Engineer: The target is a bacterial adenylate kinase, with this sequence: MIYVISGTSRSGKTMMANKILEEKKIPYMSLDWLVMGFTNGIPEYGIHDKLFPDEIAKKFWSFLKGMCENMIWTDKDYVLEGEAVLPELISELTEKYPDRIRVCFVGYTDIDIEKKVEDVKRYSTGENDWLSNKNDEYISNHITNMVEHSKMIMKDCKDYNLKYFDTSKDFIPTLNRAIDYLFECQD
The starting minibinder is: MSEGNAVYQAIVFVSEDDKLSKEQKKFNIKFLMEILLWMLKNGDPKDRPIIAELYKKAEELLKSV

The two are predicted to dock like this:
Amino acid sequence: MIYVISGTSRSGKTMMANKILEEKKIPYMSLDWLVMGFTNGIPEYGIHDKLFPDEIAKKFWSFLKGMCENMIWTDKDYVLEGEAVLPELISELTEKYPDRIRVCFVGYTDIDIEKKVEDVKRYSTGENDWLSNKNDEYISNHITNMVEHSKMIMKDCKDYNLKYFDTSKDFIPTLNRAIDYLFECQD
Amino acid sequence: MSEGNAVYQAIVFVSEDDKLSKEQKKFNIKFLMEILLWMLKNGDPKDRPIIAELYKKAEELLKSV
Repeated sequence: MIYVISGTSRSGKTMMANKILEEKKIPYMSLDWLVMGFTNGIPEYGIHDKLFPDEIAKKFWSFLKGMCENMIWTDKDYVLEGEAVLPELISELTEKYPDRIRVCFVGYTDIDIEKKVEDVKRYSTGENDWLSNKNDEYISNHITNMVEHSKMIMKDCKDYNLKYFDTSKDFIPTLNRAIDYLFECQD
Repeated sequence: MSEGNAVYQAIVFVSEDDKLSKEQKKFNIKFLMEILLWMLKNGDPKDRPIIAELYKKAEELLKSV
């Protein structure tokens, strides 16, 4: 079974993946590793880690689709985690392989922007956190754009019959519900 | 260039990630190596020599993890 966790940056995707690893012993792959692989390994492909996630997802789709179609014929469970996934595109796989692939998106559509700015700065101990080094106005504008992007993804999930979990309120309980959805028995 | 080089560079990134445990590194490198094998079977035949070379490099890198 392939489990895909996607959605807006800083929405709890990696926390979900780590919790699944700890509790279910199913390891995850970060799609960001593959995006970095394309950036450095075949730059003429036009995938760059600084592009918007939607643009990356469009260029990355042919590879991601082929990788998933290969993976579904193994006897192993996998978690794929990352934001370079579009509802419109991944829905093709969930429709074709409903018993082999489960997908959910996580995001935030109704949050306290000022509190989120503080959270970004507080959790800046990550070595790759480029955003936490910006001024508050820059961080606020970026978070506002991520909220608008989350709303678009939520709408697209509805249009393509995919599950979306809004972490704006009840953050941890919502992540737990998303995990329960991914592993619910289909039989 | 081959998509195999993108997969190999992802293997390098995983091997150098200080936040991953040794077991997480081994699992993810082996997983990415399975993708290289799939590409040998189902990918462009003209890429087979380079993908086979990248797979051998990944095997050596895995031993050093």

Analyst: All structures and effects discussed here are predictions from a structural model, plausible but not verified by measurement.

Engineer: What does the pair E3I/L20I do?

Analyst: Predicted binding is improved, and this variant becomes the running best. The binder's Glu3, in its first helix, lies against the target's Phe38, Tyr45 and Phe63. Ile3 keeps those neighbours but gives up a hydrogen bond to Tyr45. In the binder's loop, Ile20 touches the target's Trp33, as Leu20 did. A hydrocarbon side chain plausibly suits the aromatic patch better than a charged one, but the substitutions come together, so neither can take the credit alone.

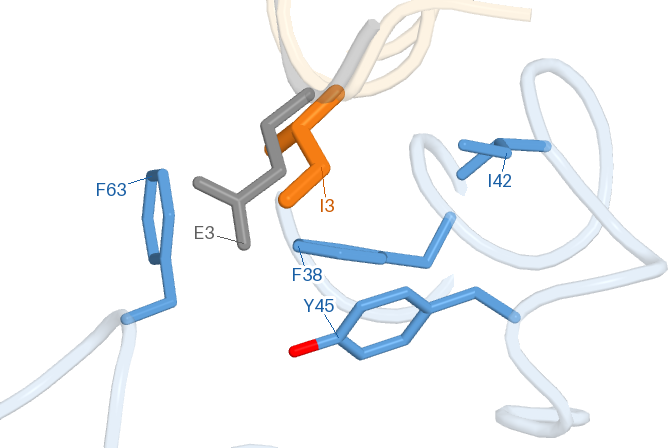
The E3I substitution beside the target's Phe38, Ile42, Tyr45 and Phe63, with the old side chain gray, the new one orange and target residues blue. Throughout, dashed lines are the polar contacts of just the one model drawn; the discussion ignores those that don't recur across predictions.

Engineer: How does Q24D fare?

Analyst: Predicted binding is greatly reduced, so Gln24 stays. From the binder's second helix, glutamine rests against the target's Leu21, which the shorter aspartate hardly reaches. The likely cost is that lost packing, along with a negative charge placed near a hydrophobic side chain.

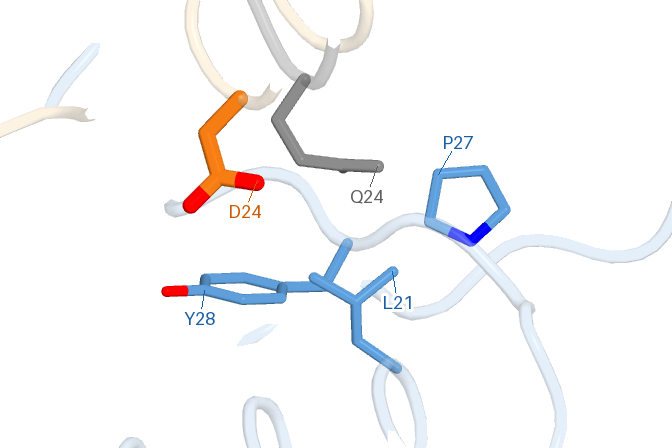
Q24D, shown with the target's Leu21, Pro27 and Tyr28.

Engineer: And V7I?

Analyst: Predicted binding is essentially unchanged, and the running best keeps Val7. Either side chain meets the target's Phe63 from the first helix. The extra carbon fits but finds no new partner, which suggests valine already does the job.

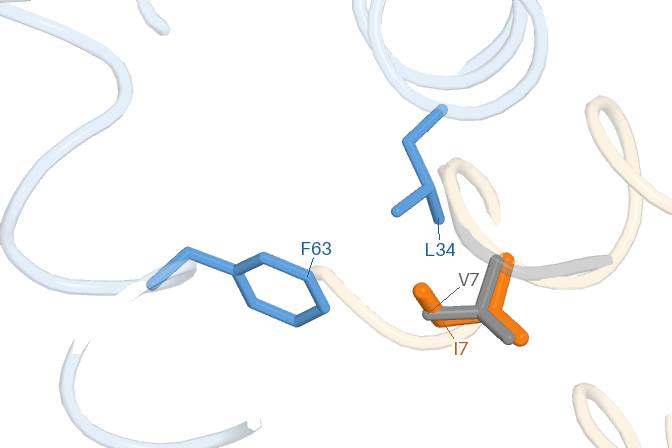
V7I, with the target's Leu34 and Phe63.

Engineer: What happens with A10D?

Analyst: Predicted binding is sharply reduced, and the variant is dropped. Ala10, in the binder's first helix, sits against the target's Leu34. Aspartate keeps that contact, adds the target's Trp33 and even forms a hydrogen bond to the Leu34 backbone. Those gains probably cannot repay the cost of stripping water from a carboxylate in such hydrophobic surroundings. More contacts need not mean a better interface.

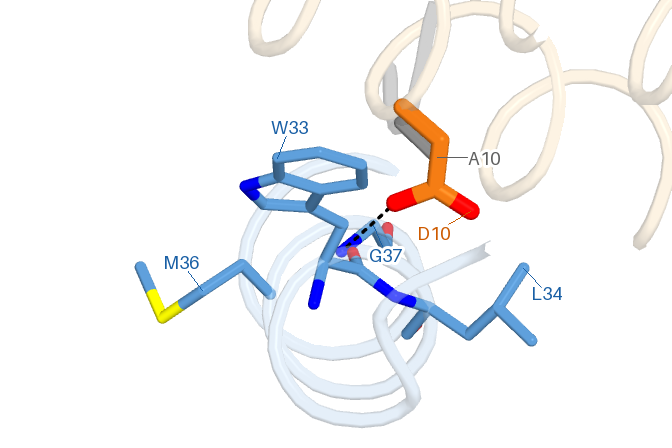
A10D among the target's Trp33, Leu34, Met36 and Gly37.

Engineer: What about V14I?

Analyst: This improves predicted binding, and Ile14 joins the running best. Both valine and isoleucine lean on the target's Trp33 from the first helix, and the larger one may cover the indole ring more fully. The second helix also shifts its contacts. The binder's Gln24 now touches the target's Tyr28 and hydrogen-bonds to its backbone, and the binder's Asn28 reaches the target's Met29, while the binder's Ile35 loses the target's Phe63 and Met67. The benefit may therefore not be entirely local.

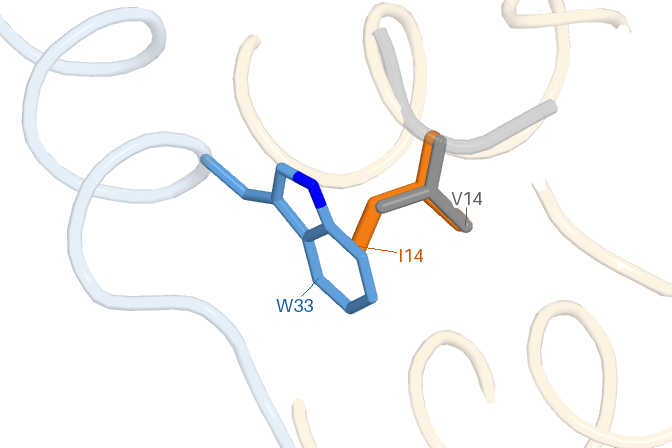
V14I next to the target's Trp33.

Engineer: Does F13Y make a difference?

Analyst: Predicted binding stays about the same, so Phe13 is retained. Both rings lie against the target's Trp33 and Met36 from the binder's first helix. The tyrosine hydroxyl picks up no hydrogen bond to the target, so the shared aromatic ring seems to provide the contact.

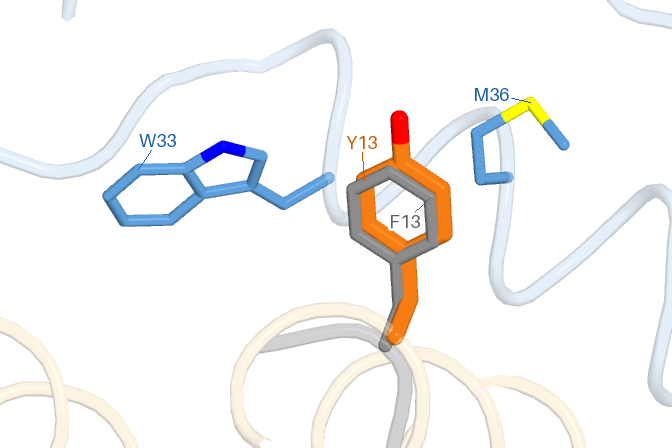
F13Y, with the target's Trp33 and Met36.

Engineer: What is the result of A6V?

Analyst: Predicted binding is reduced by a wide margin, and Ala6 remains. Alanine, in the first helix, nestles against the target's Phe38, and valine additionally reaches the target's Gly37 and Ile42. But nearby contacts disappear: the backbone hydrogen bond from the binder's Met1 to the target's Glu44, and the packing of the binder's Ile3 and Asn5 against the target's Tyr45 and Gly41, respectively. The branched side chain probably wedges this end of the helix away from the surface.

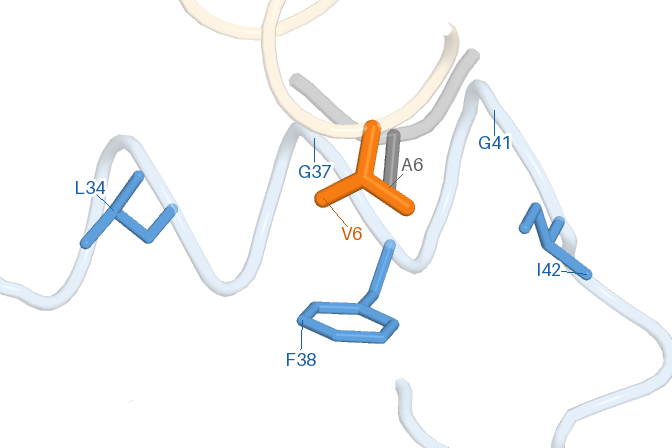
A6V amid the target's Leu34, Gly37, Phe38, Gly41 and Ile42.

Engineer: How about W38S?

Analyst: Predicted binding is largely unchanged, and the running best keeps Trp38. This second-helix tryptophan rests against the target's Asn70, whereas serine only grazes it. Since so large a ring can go with little effect, that contact appears to contribute little.

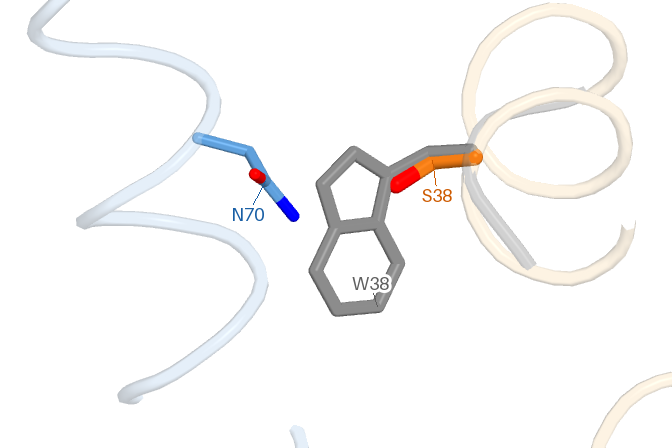
W38S beside the target's Asn70.

Engineer: What comes of L32I?

Analyst: Predicted binding is reduced, so Leu32 stays. Both isomers touch the target's Met29 from the second helix. With isoleucine, though, the binder's Gln24 loses the target's Leu21 and its hydrogen bond to the Tyr28 backbone, and the binder's Asn28 loses Met29. The binder's Ile35 does regain the target's Met67. Branching closer to the backbone may alter how this helix sits on the target.

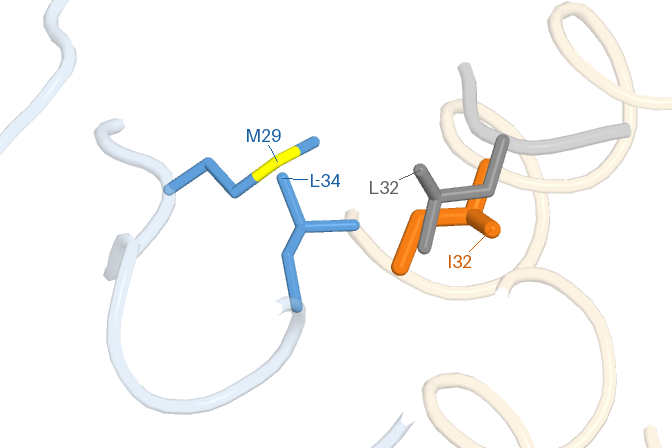
L32I, with the target's Met29 and Leu34.

Engineer: And I3L?

Analyst: It leaves predicted binding about where it was, and Ile3 is kept. Leucine still meets the target's Phe38 and Tyr45 but no longer Phe63. This aromatic patch apparently accepts either hydrophobic shape.

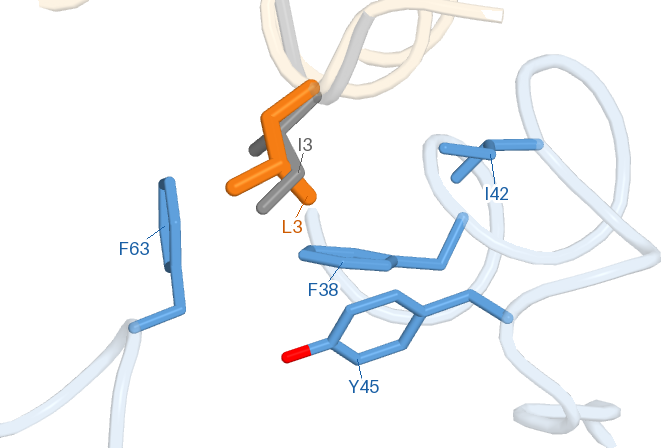
I3L against the target's Phe38, Ile42, Tyr45 and Phe63.

Engineer: What does M1R do?

Analyst: Predicted binding is effectively unchanged, and Met1 stays. At the binder's N-terminus, methionine touches the target's Ile42 and makes a backbone hydrogen bond to the target's Glu44. Arginine keeps Ile42, forms a salt bridge with Glu44 and hydrogen-bonds to the backbone of the target's Gly41, while the binder's Asn5 loses its own bond to that backbone. The exchange may simply balance out, and a salt bridge at a chain end, where water competes, is often worth little.

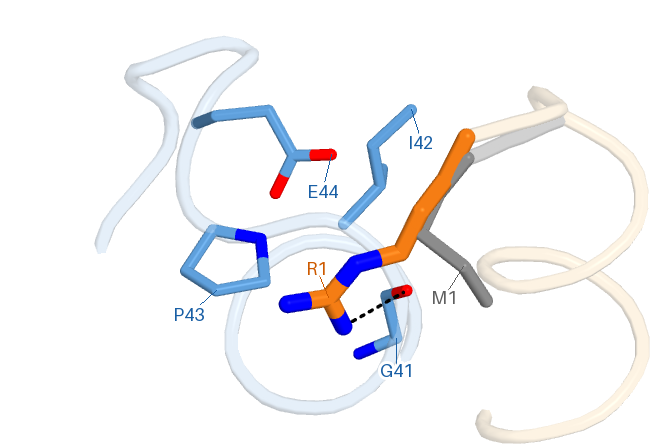
M1R near the target's Gly41, Ile42, Pro43 and Glu44.

Engineer: How does S2N/I20M turn out?

Analyst: Predicted binding is strongly reduced, and neither substitution is adopted. The binder's residue 2 scarcely meets the target's Ile42 as either serine or asparagine, and Met20 touches the target's Trp33 as Ile20 did. Elsewhere, the binder's Met1 loses its hydrogen bond to the target's Glu44, and the binder's Gln24 stops packing against the target's Leu21 and Tyr28. A flexible methionine might support the loop less well, or asparagine might disturb the start of the first helix, but their effects cannot be separated.

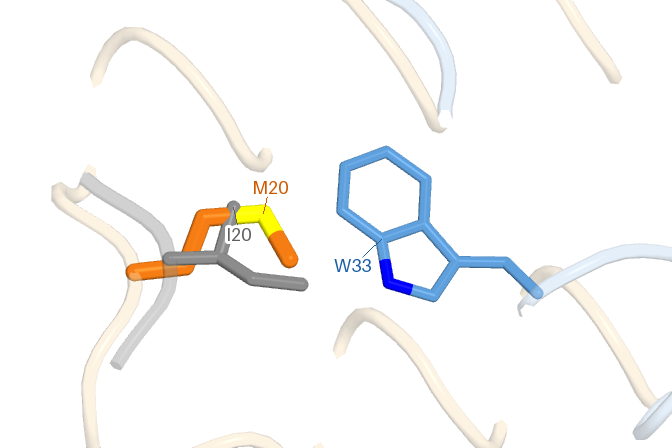
I20M beside the target's Trp33.

Engineer: What about F31L?

Analyst: Predicted binding is roughly unchanged, and Phe31 is retained. From the second helix, its ring spans the target's Met29, Met67, Met71 and Tyr78. Leucine keeps only Met29 and Tyr78, while the binder's Ile35 picks up Met67, perhaps compensating. A hydrophobic side chain here evidently need not be aromatic.

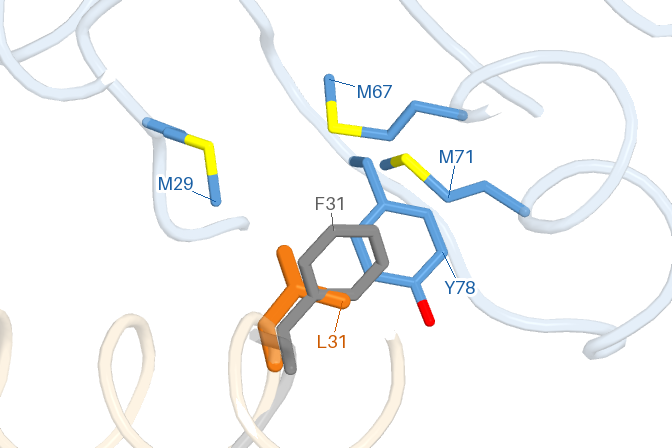
F31L among the target's Met29, Met67, Met71 and Tyr78.

Engineer: And F27T?

Analyst: Predicted binding is improved, making this variant the running best. In the binder's second helix, phenylalanine touches only the target's Pro27, and the smaller threonine does the same. Farther along, the binder's Ile35 gains the target's Met67 and Asn70, although the binder's Gln24 loses its hydrogen bond to the target's Tyr28 backbone. Removing a bulky ring may let the helix settle better, but the contacts alone do not establish the cause.

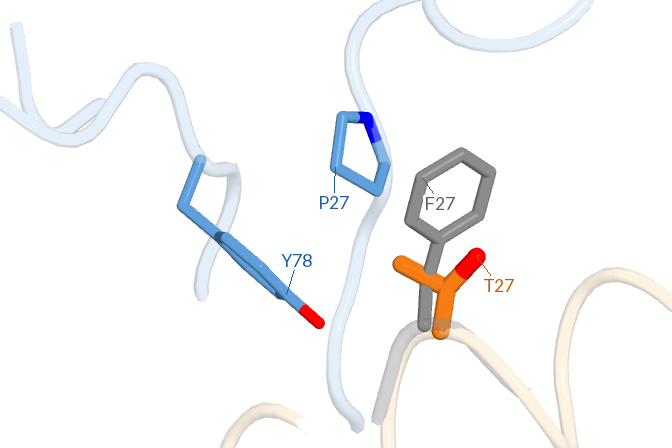
F27T, with the target's Pro27 and Tyr78.

Engineer: What happens with M1E/I14Y?

Analyst: Predicted binding is heavily reduced, so Met1 and Ile14 remain. Glu1 keeps the backbone hydrogen bond to the target's Glu44 but loses the target's Ile42, and it brings like charges together. Tyr14 keeps the target's Trp33, reaches the target's Met29 and hydrogen-bonds to the backbone of the target's Ser30. Meanwhile, the binder's Asp17 comes into contact with Trp33 and the binder's Ile20 loses it, and the binder's Gln24 leaves the target's Leu21. Charge repulsion, crowding around Trp33, or both could be responsible.

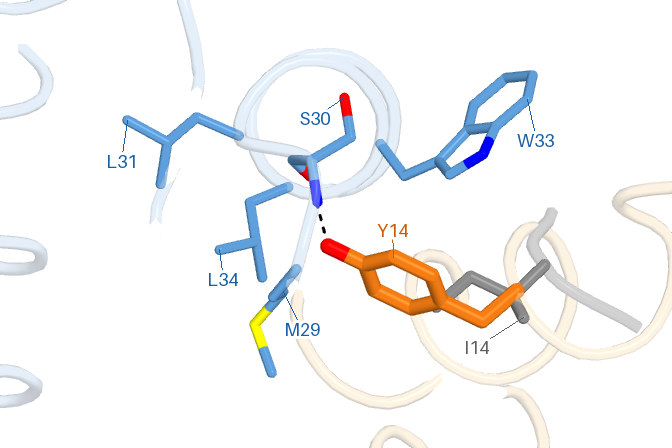
I14Y alongside the target's Met29, Ser30, Leu31, Trp33 and Leu34.

Engineer: Which design comes out best overall?

Analyst: The one carrying E3I/V14I/L20I/F27T. Its predicted binding is greatly improved over the start, and its interface is modelled with confidence. Its sequence is: MSIGNAVYQAIVFISEDDKISKEQKKTNIKFLMEILLWMLKNGDPKDRPIIAELYKKAEELLKSV

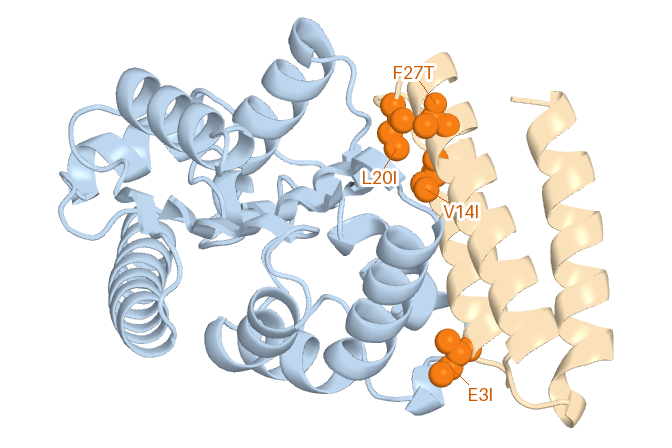
The final complex, with the target pale blue, the binder pale orange and the side chains that differ from the start as orange spheres.

Engineer: So what does this target want from a binder?

Analyst: The predictions favor a mostly hydrophobic face with closely matched side-chain sizes. On the first helix, that means isoleucine or leucine at position 3 and valine or isoleucine at 7, facing the target's aromatic patch of Phe38, Tyr45 and Phe63. Alanine suits positions 6 and 10, against the target's Phe38 and Leu34. The target's Trp33 is well served by an aromatic ring at binder position 13 and isoleucine at 14, with Ile20 alongside, though that residue's own contribution is not isolated.

On the second helix, the predictions favor glutamine at 24 by the target's Leu21, threonine over phenylalanine at 27, and phenylalanine or leucine at 31 with leucine at 32 around the target's Met29. The binder's Glu34 forms a salt bridge with the target's Lys76, but no variant tests its value. Position 38 tolerates serine, and position 1 arginine.

The predictions argue against aspartate at 10 or 24, valine at 6 and isoleucine at 32, and against S2N/I20M and M1E/I14Y as pairs. An added hydrogen bond or contact is no guarantee of improvement, particularly if it buries a charge or displaces neighbouring packing.